Side-chain edits to a minibinder against a PhnB-like protein

The target is a PhnB-like domain-containing protein from Agromyces.

Target sequence: MSVLLTPYLSFRDEAREAMEFYHSIFGGELTLSTFGDFDAAENPVEADKIMHAHLVSGDLNLMGADTPNEMPFEAGTNFAVSLSGGHEDEGRLREYWERLTDDGQVTVDLEPTPWGDAFGLVVDRYGVQWMVAIGRASVPATTATADRETADE

Starting binder sequence: SSYRRLISRGLRYYRKNPPSKIAIRILEAALKAESGEEAAREIARRAPELEDEDEQFIFLRFAEIVASR

Here is the predicted structure of the unmutated complex.
Amino acid sequence: MSVLLTPYLSFRDEAREAMEFYHSIFGGELTLSTFGDFDAAENPVEADKIMHAHLVSGDLNLMGADTPNEMPFEAGTNFAVSLSGGHEDEGRLREYWERLTDDGQVTVDLEPTPWGDAFGLVVDRYGVQWMVAIGRASVPATTATADRETADE
Amino acid sequence: SSYRRLISRGLRYYRKNPPSKIAIRILEAALKAESGEEAAREIARRAPELEDEDEQFIFLRFAEIVASR
């Protein structure tokens, strides 16, 4: 209740576009502050860089920011943001998947496993890796296993 | 000197739009530092005193920028 875990996404110059893209997918409220808002840009070209962005949509929280030009920036490849839910969330999760994959690079297609769950992996147009997991529909002996849909992903 | 100019710009902003006197006090203390790195540490150390979570993150980002100067 007092400790929160929130992805904080770093970009060279695309934080506004990326966070607006996520806002269009997830809805909710997006707050943006620029370097210019704090008179923190010594060079006018940096005034529009994002100092801090925060997207809140229900339980979803994302933050993001741009990197000052004189600081090094290298995108990581060993991190992903995971979106998961049960069968009752399938429609919403497939809509998120469709939107995230638009102009992205799918590395694992979102398809059912032999056990009924569906799982997919994509790098979106801004270089952020997403996992989507959808719990299976009711199967003859295993409705109780749906409560473990995030344990091994 | 570059870090002092940057902090002074932040102070100008907060003096015009003072939603938090705590923000002003933190930046004033940071101006006493003898280096950008020391100023950045002071800003980062005190950012949790701000009531608004987004303002805390803004100050942490600002500290990062100050340290780079």
């Amino acid at each position: 209740m007092s400790v929160l875990l929130t992805p904080y996404l770093s970009f060279r110059d695309e934080a506004r576009e990326a966070m607006e893209f996520y806002h269009s997918i997830f809805g909710g409220e997006l707050t943006l502050s620029t370097f210019g808002d704090f008179d923190a840009a010594e060079n006018p070209v940096e005034a529009d860089k994002i100092m801090h962005a925060h997207l809140v949509s229900g339980d979803l929280n994302l933050m993001g920011a741009d990197t000052p030009n004189e600081m090094p920036f290298e995108a990581g490849t060993n991190f992903a943001v995971s979106l998961s839910g049960g069968h009752e969330d399938e429609g919403r999760l497939r809509e998120y998947w469709e939107r995230l994959t638009d102009d992205g690079q799918v590395t694992v297609d979102l398809e059912p496993t032999p056990w009924g769950d569906a799982f997919g992996l994509v790098v979106d147009r801004y270089g952020v890796q997403w996992m989507v997991a959808i719990g299976r529909a009711s199967v003859p002996a295993t409705t109780a296993t749906a409560d473990r849909e995030t344990a091994d992903e | 000197s570059s870090y002092r100019r940057l902090i002074s710009r932040g102070l100008r902003y907060y003096r015009k739009n003072p939603p938090s006197k705590i923000a002003i006090r933190i930046l004033e203390a940071a101006l006493k530092a003898e280096s950008g790195e020391e100023a950045a540490r002071e800003i980062a150390r005190r950012a949790p005193e701000l009531e608004d979570e987004d303002e805390q993150f803004i100050f942490l980002r600002f500290a990062e920028i100050v340290a780079s100067r």

All structures and effects on binding described here are computed predictions, not measurements.

1. The first step applies G10M+S68F to the binder, whose Gly10 and Ser68 only graze target Phe38 and Glu70, respectively. Predicted binding improves on the starting design, and both edits are kept. Met10 now rests against target Phe38, and Phe68 against target Glu70, Met71 and Pro72. The larger side chains probably bury nonpolar surface that was previously out of reach, although their contributions cannot be separated.

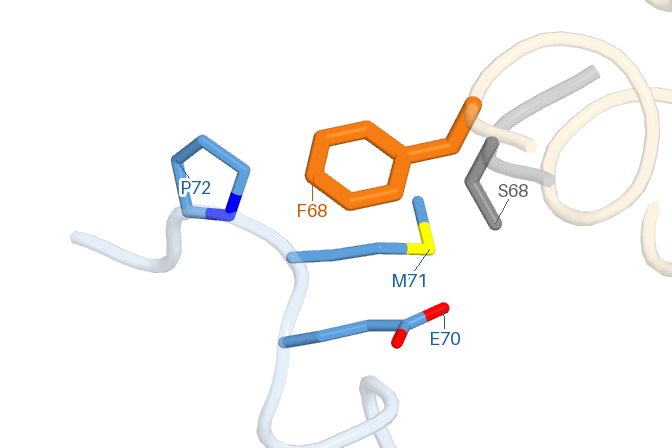
S68F near target Glu70, Met71 and Pro72, with the old side chain gray, the new one orange and target residues blue. Here and below, any dashes link polar atoms that lie close in one sampled model; some don't hold up in repeat predictions, and the text doesn't count them.

2. L6Q+Y13F+I58K+E64K alters binder Leu6, Tyr13 and Glu64, which touch target Glu42, Phe38 and Met71 respectively, and Ile58, which sits among target Phe38, Met51 and His52. Modelled binding is far weaker than that of the best design so far, and the edits are dropped. Gln6 hydrogen-bonds to target Glu42, but Phe13 shifts to Asp37 and Lys58 loses Met51. A charge in the largely nonpolar site of Ile58 is a plausible cause.

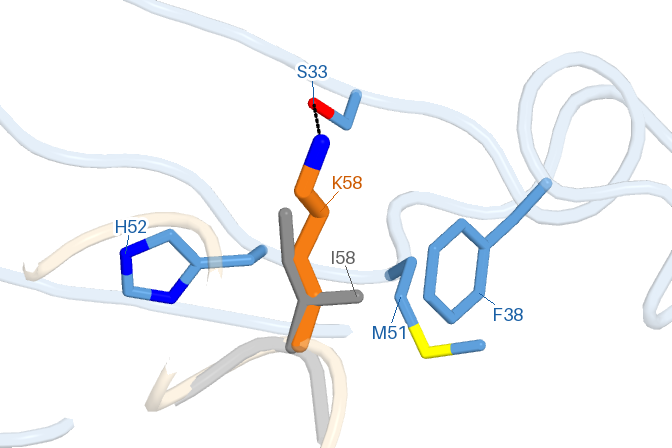
I58K with target Ser33, Phe38, Met51 and His52.

3. In Y14F+E53V+D54I+F57D, the most engaged binder residues are Asp54, hydrogen-bonded to target His52 and His54, and Phe57, lying against target Tyr8, His52 and Met63. Computed binding trails that of the best design so far, which stands. Ile54 touches target Thr31 in place of the histidines, and Asp57 retains only His52. Exchanging the polar and nonpolar positions appears to mismatch both with the target's strands.

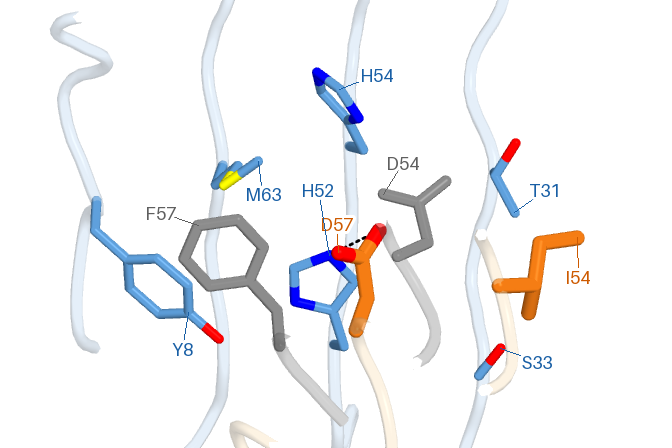
D54I+F57D with target Tyr8, Thr31, His52, His54 and Met63.

4. R9K+F62P+E64A+F68K replaces binder Arg9, which forms a salt bridge with target Asp39 and bonds to the backbone of Asp39 and Ala41, along with residues touching target Met51 and Glu70 to Pro72. The set is predicted to be highly detrimental and is discarded. The binder can no longer be placed reliably, so its contacts are unknown. Proline may disrupt the binder's fourth helix, and lysine cannot reproduce arginine's branched hydrogen bonding.

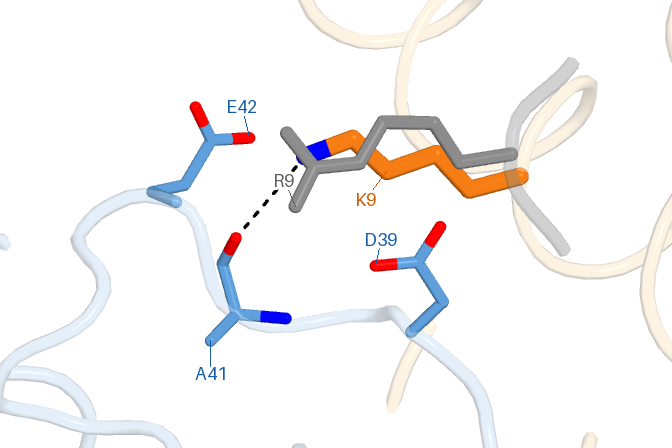
R9K with target Asp39, Ala41 and Glu42.

5. S2N+R9E+M10F+Y13K changes the binder's first helix, where Ser2 bonds to target Glu42, Arg9 pairs with target Asp39, and Met10 and Tyr13 meet target Phe38. The edits render the binder less potent in the prediction and are not retained. Lys13 gains a bond to the target's Asp37 backbone, but Glu9 gives up the arginine's bonds and puts a negative charge near target Asp39, which probably repels it.

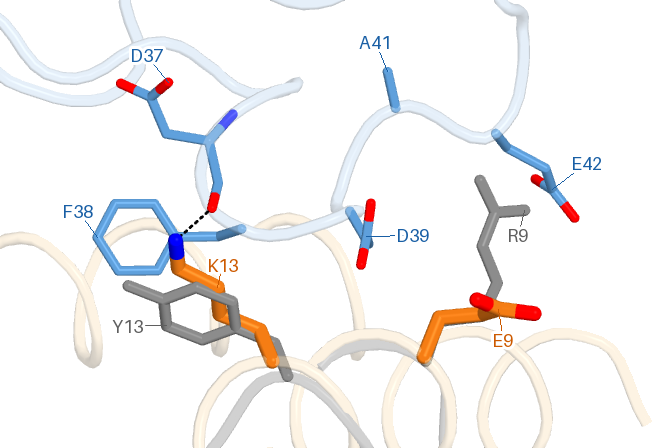
R9E+Y13K with target Asp37, Phe38, Asp39, Ala41 and Glu42.

6. R61K+E64D shortens binder Arg61, which touches target Tyr8 and Ala65 and bonds to the backbone of Met51 and Asp66, and binder Glu64, which rests on target Met71. Predicted binding is essentially unchanged, and the best design so far stays. Lys61 keeps target Ala65 and the Asp66 bond, while binder Ile65 reaches target Met71 as Asp64 withdraws. The arginine's full set of contacts thus seems dispensable.

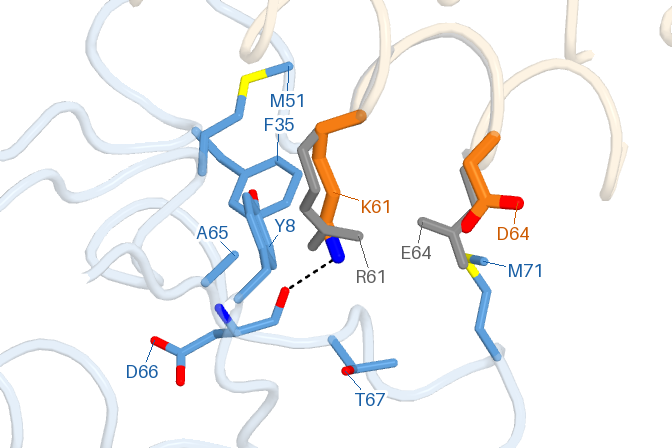
R61K+E64D with target Tyr8, Met51, Ala65, Asp66 and Met71.

7. I58V+I65V trims binder Ile58, set against target Phe38, Met51 and His52, and binder Ile65, set against target Phe35 and Pro68. Modelled binding is on par with the best design so far, and the edits are not adopted. Val58 keeps the same partners, while Val65 holds Phe35 but loses Pro68. Both sites apparently tolerate a slightly smaller branched, nonpolar side chain.

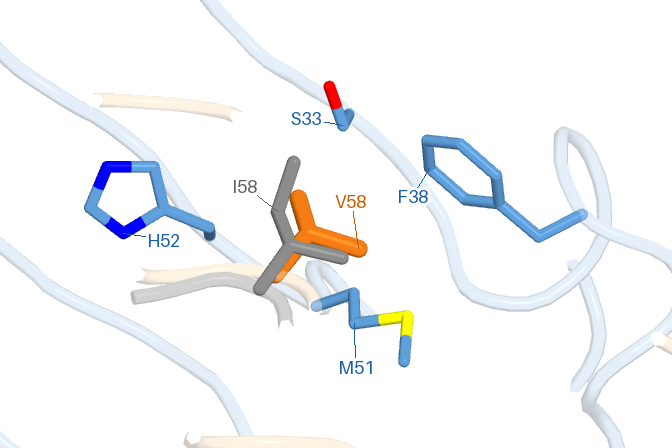
I58V with target Ser33, Phe38, Met51 and His52.

8. Y13R+E64D+R69Q edits binder Tyr13 and Glu64, which contact target Phe38 and Met71 respectively, and Arg69, which forms salt bridges with target Glu42 and Glu70. Computed binding surpasses that of the best design so far, and all three edits are carried forward. Arg13 stays against target Phe38 and adds a bond to the Asp37 backbone, while Gln69 gives up the salt bridges. Arginine may suit this acidic stretch of the target, though the bond alone is no guarantee, since Lys13 also makes it in step 5.

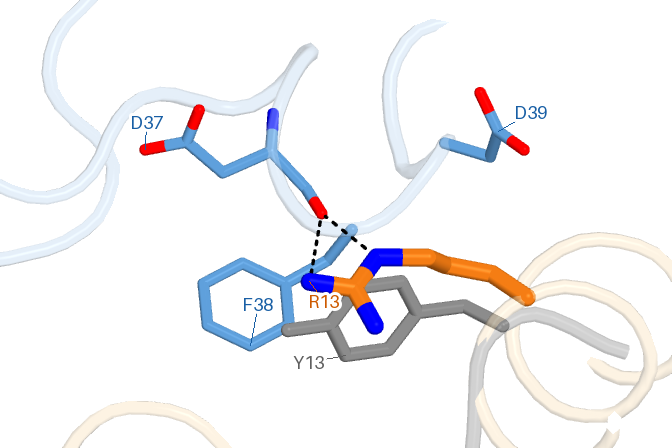
Y13R with target Asp37, Phe38 and Asp39.

9. L6E+R9L+R13Q+D54L replaces binder Leu6, beside target Glu42, both arginines that bond to the target backbone between Asp37 and Ala41, and Asp54, the partner of the target histidines. The combination is predicted to be strongly detrimental and is rejected. No dependable bound arrangement emerges. Removing hydrogen bonds from both contacting helices while adding an acid near target Glu42 is the likely explanation.

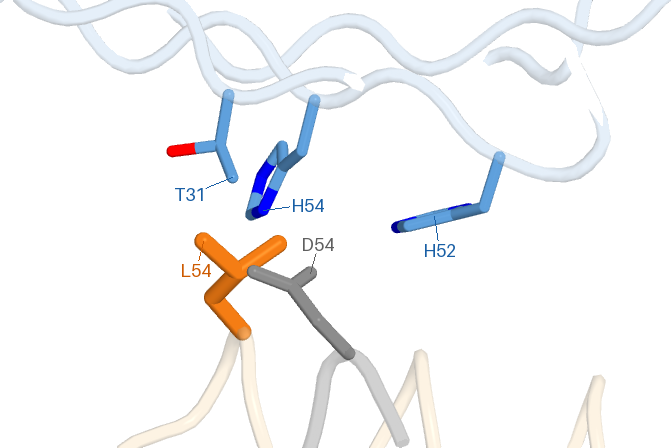
D54L with target Thr31, His52 and His54.

10. R9A+E53S+F62W+Q69K changes binder Arg9, bonded to target Asp39 and Ala41, binder Phe62, lying on target Ala40 and Met51, and two marginally engaged residues. It leaves the binder far less potent in the prediction and is set aside. Ala9 loses the backbone bonds, Trp62 meets target Phe38 and Met51, and binder Met10 comes away from Phe38. The lost bonds and bulkier ring may both contribute, and the salt bridges Lys69 restores to target Glu42 and Glu70 do not compensate.

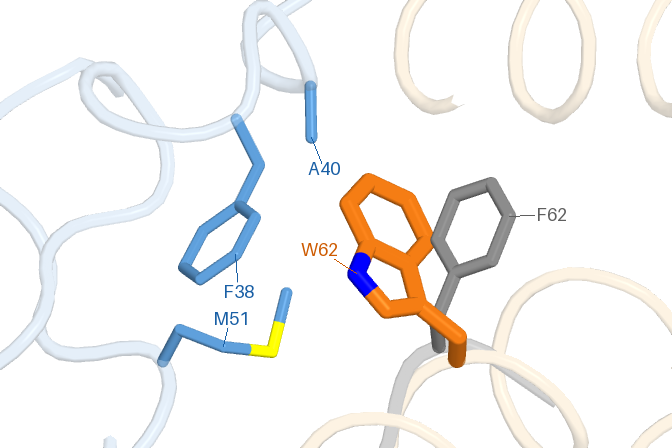
F62W with target Phe38, Ala40 and Met51.

11. R13I+R61L+I65L alters binder Arg13, bonded to the target backbone at Asp37, binder Arg61, bonded to it at Met51 and Asp66, and binder Ile65, against target Phe35 and Pro68. Predicted binding is greatly weakened, so the best design so far remains. Ile13 touches target Phe38 and Asp39, Leu61 only skims the surface, and Leu65 loses target Pro68. The inability of aliphatic side chains to hydrogen-bond to the backbone probably matters here.

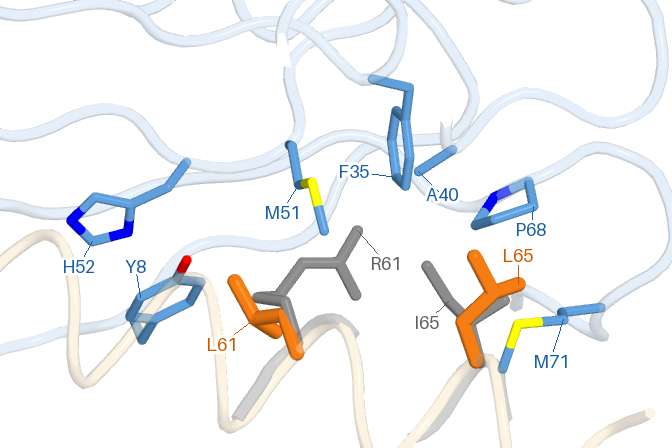
R61L+I65L with target Tyr8, Phe35, Met51, His52 and Pro68.

12. G36P+R61N+D64R again replaces the backbone-bonding Arg61, together with binder Gly36, which has no lasting target contact, and Asp64, which brushes target Met71. Modelled binding is level with the best design so far, and the edits are not kept. Asn61 hydrogen-bonds to target Tyr8 and the Met51 backbone, while Arg64 stays peripheral. Set beside lysine and leucine, asparagine suggests that position 61 needs a hydrogen-bond donor more than a charge.

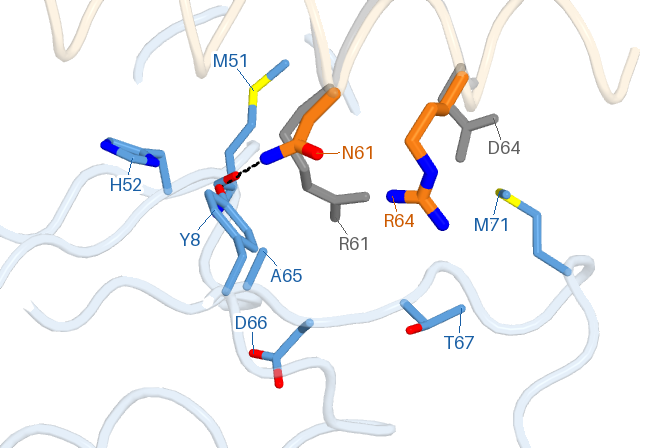
R61N+D64R with target Tyr8, Met51, Asp66 and Met71.

13. R9H+M10I+F57Q+I58Y changes binder Arg9 and Met10, which engage target Phe38, Asp39 and Ala41, and binder Phe57 and Ile58, which cover the strands around target His52. Computed binding falls far behind the best design so far, and the variant is discarded. Its position on the target is too uncertain to assign contacts. Glutamine may forfeit aromatic packing, tyrosine may crowd a site that accepts valine, and histidine lacks arginine's reach.

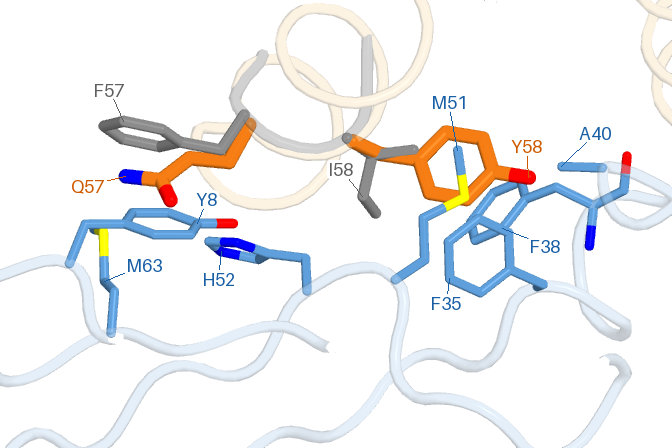
I58Y+F57Q, laid onto the earlier design's pose, with target Tyr8, Phe38, Met51, His52 and Met63.

14. R13Y+F57T+R61L+F68N replaces the binder's backbone-bonding Arg13 and Arg61, its Phe57 on target Tyr8, His52 and Met63, and its Phe68 on target Glu70 to Pro72. These edits are predicted to harm binding severely and are dropped. The modelled complex is again unreliable. Losing aromatic packing and hydrogen bonds together could explain this, but no single edit can be blamed.

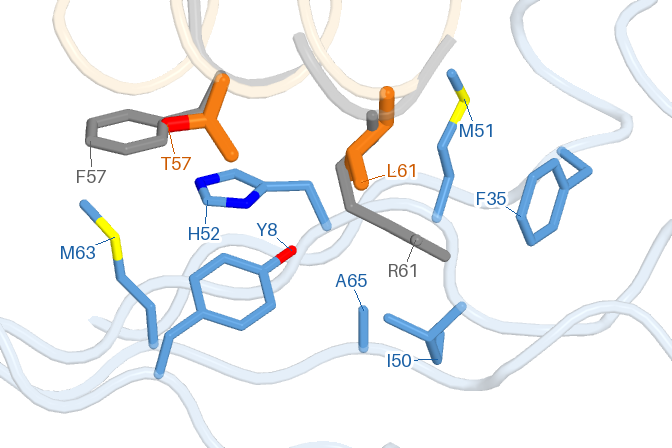
R61L+F57T with target Tyr8, Met51, His52, Met63 and Ala65.

15. P19Y+E53I+Q56E+R61K combines another change at binder Arg61 with edits to Pro19 and Gln56, which lack persistent contacts, and Glu53, which grazes target Leu4 and His54. The binder becomes more potent in the prediction, and all four edits are retained. Lys61 bonds to the target's Asp66 backbone, Ile53 remains marginal, and Tyr19 and Glu56 find no stable partner. These contacts do not explain the gain, particularly as R61K belongs to a neutral pair in step 6.

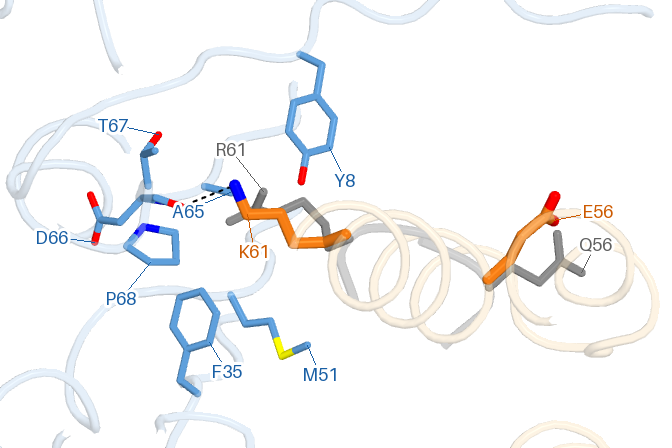
R61K+Q56E with target Tyr8, Met51, Ala65 and Asp66.

16. Y3W+P18E+A23G+G36P changes four binder residues, none in sustained contact with the target. Predicted binding improves on the best design so far, and the edits are kept. The new residues also make no lasting contact, but binder Arg9 bonds anew to the target's Asp39 backbone, and binder Arg13 meets Asp39 and moves its backbone bond from target Asp37 to target Gly36. An indirect effect on the binder's shape is possible, though unproven.

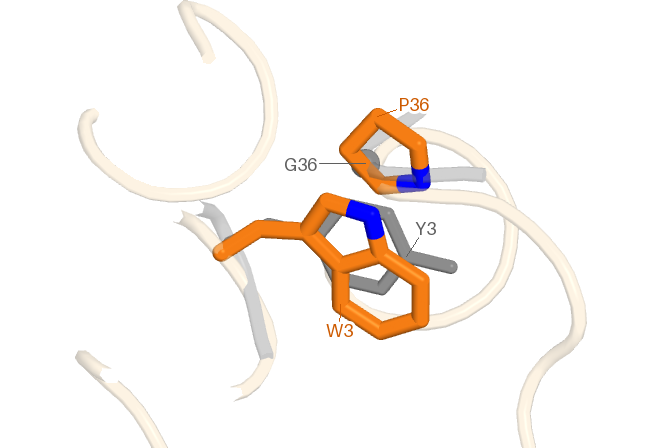
Y3W+G36P on the binder, with no target residue near enough to be drawn.

The design from step 16 is the best overall and is predicted to bind far better than the starting design. It accumulates the edits of steps 1, 8, 15 and 16.

Final binder sequence: SSWRRLISRMLRRYRKNEYSKIGIRILEAALKAESPEEAAREIARRAPELEDIDEEFIFLKFADIVAFQ

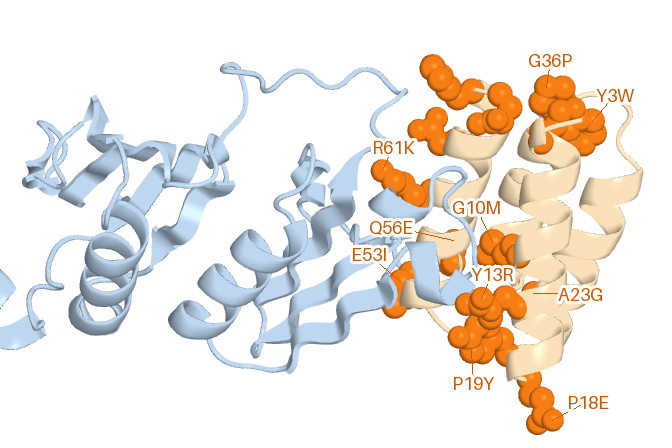
The final complex, with the target pale blue, the binder pale orange and side chains that differ from the start as orange spheres.

Because every step combines edits, preferences at single positions remain inferences. On the binder's first helix, the predictions favor arginines at positions 9 and 13, which donate hydrogen bonds to the backbone of the acidic segment around target Asp39. They also favor nonpolar cover for target Phe38, supplied by binder Met10, Tyr14 and Ile58 and, in the confidently modelled final complex, Tyr19.

On the fourth helix, they favor aspartate at 54 for target His52 and His54, phenylalanine at 57 for target Tyr8 and Met63, and isoleucine or valine at 58 and 65. Position 61 accepts arginine, lysine or asparagine as a donor to the target backbone. Phenylalanine suits position 62, against target Ala40 and Met51, and position 68, against target Glu70 to Pro72, whereas salt bridges from position 69 appear dispensable. The predictions disfavor variants that replace binder Arg9, Asp54, Phe57 or Phe68, or that carry lysine or tyrosine at 58, leucine at 61, or proline or tryptophan at 62.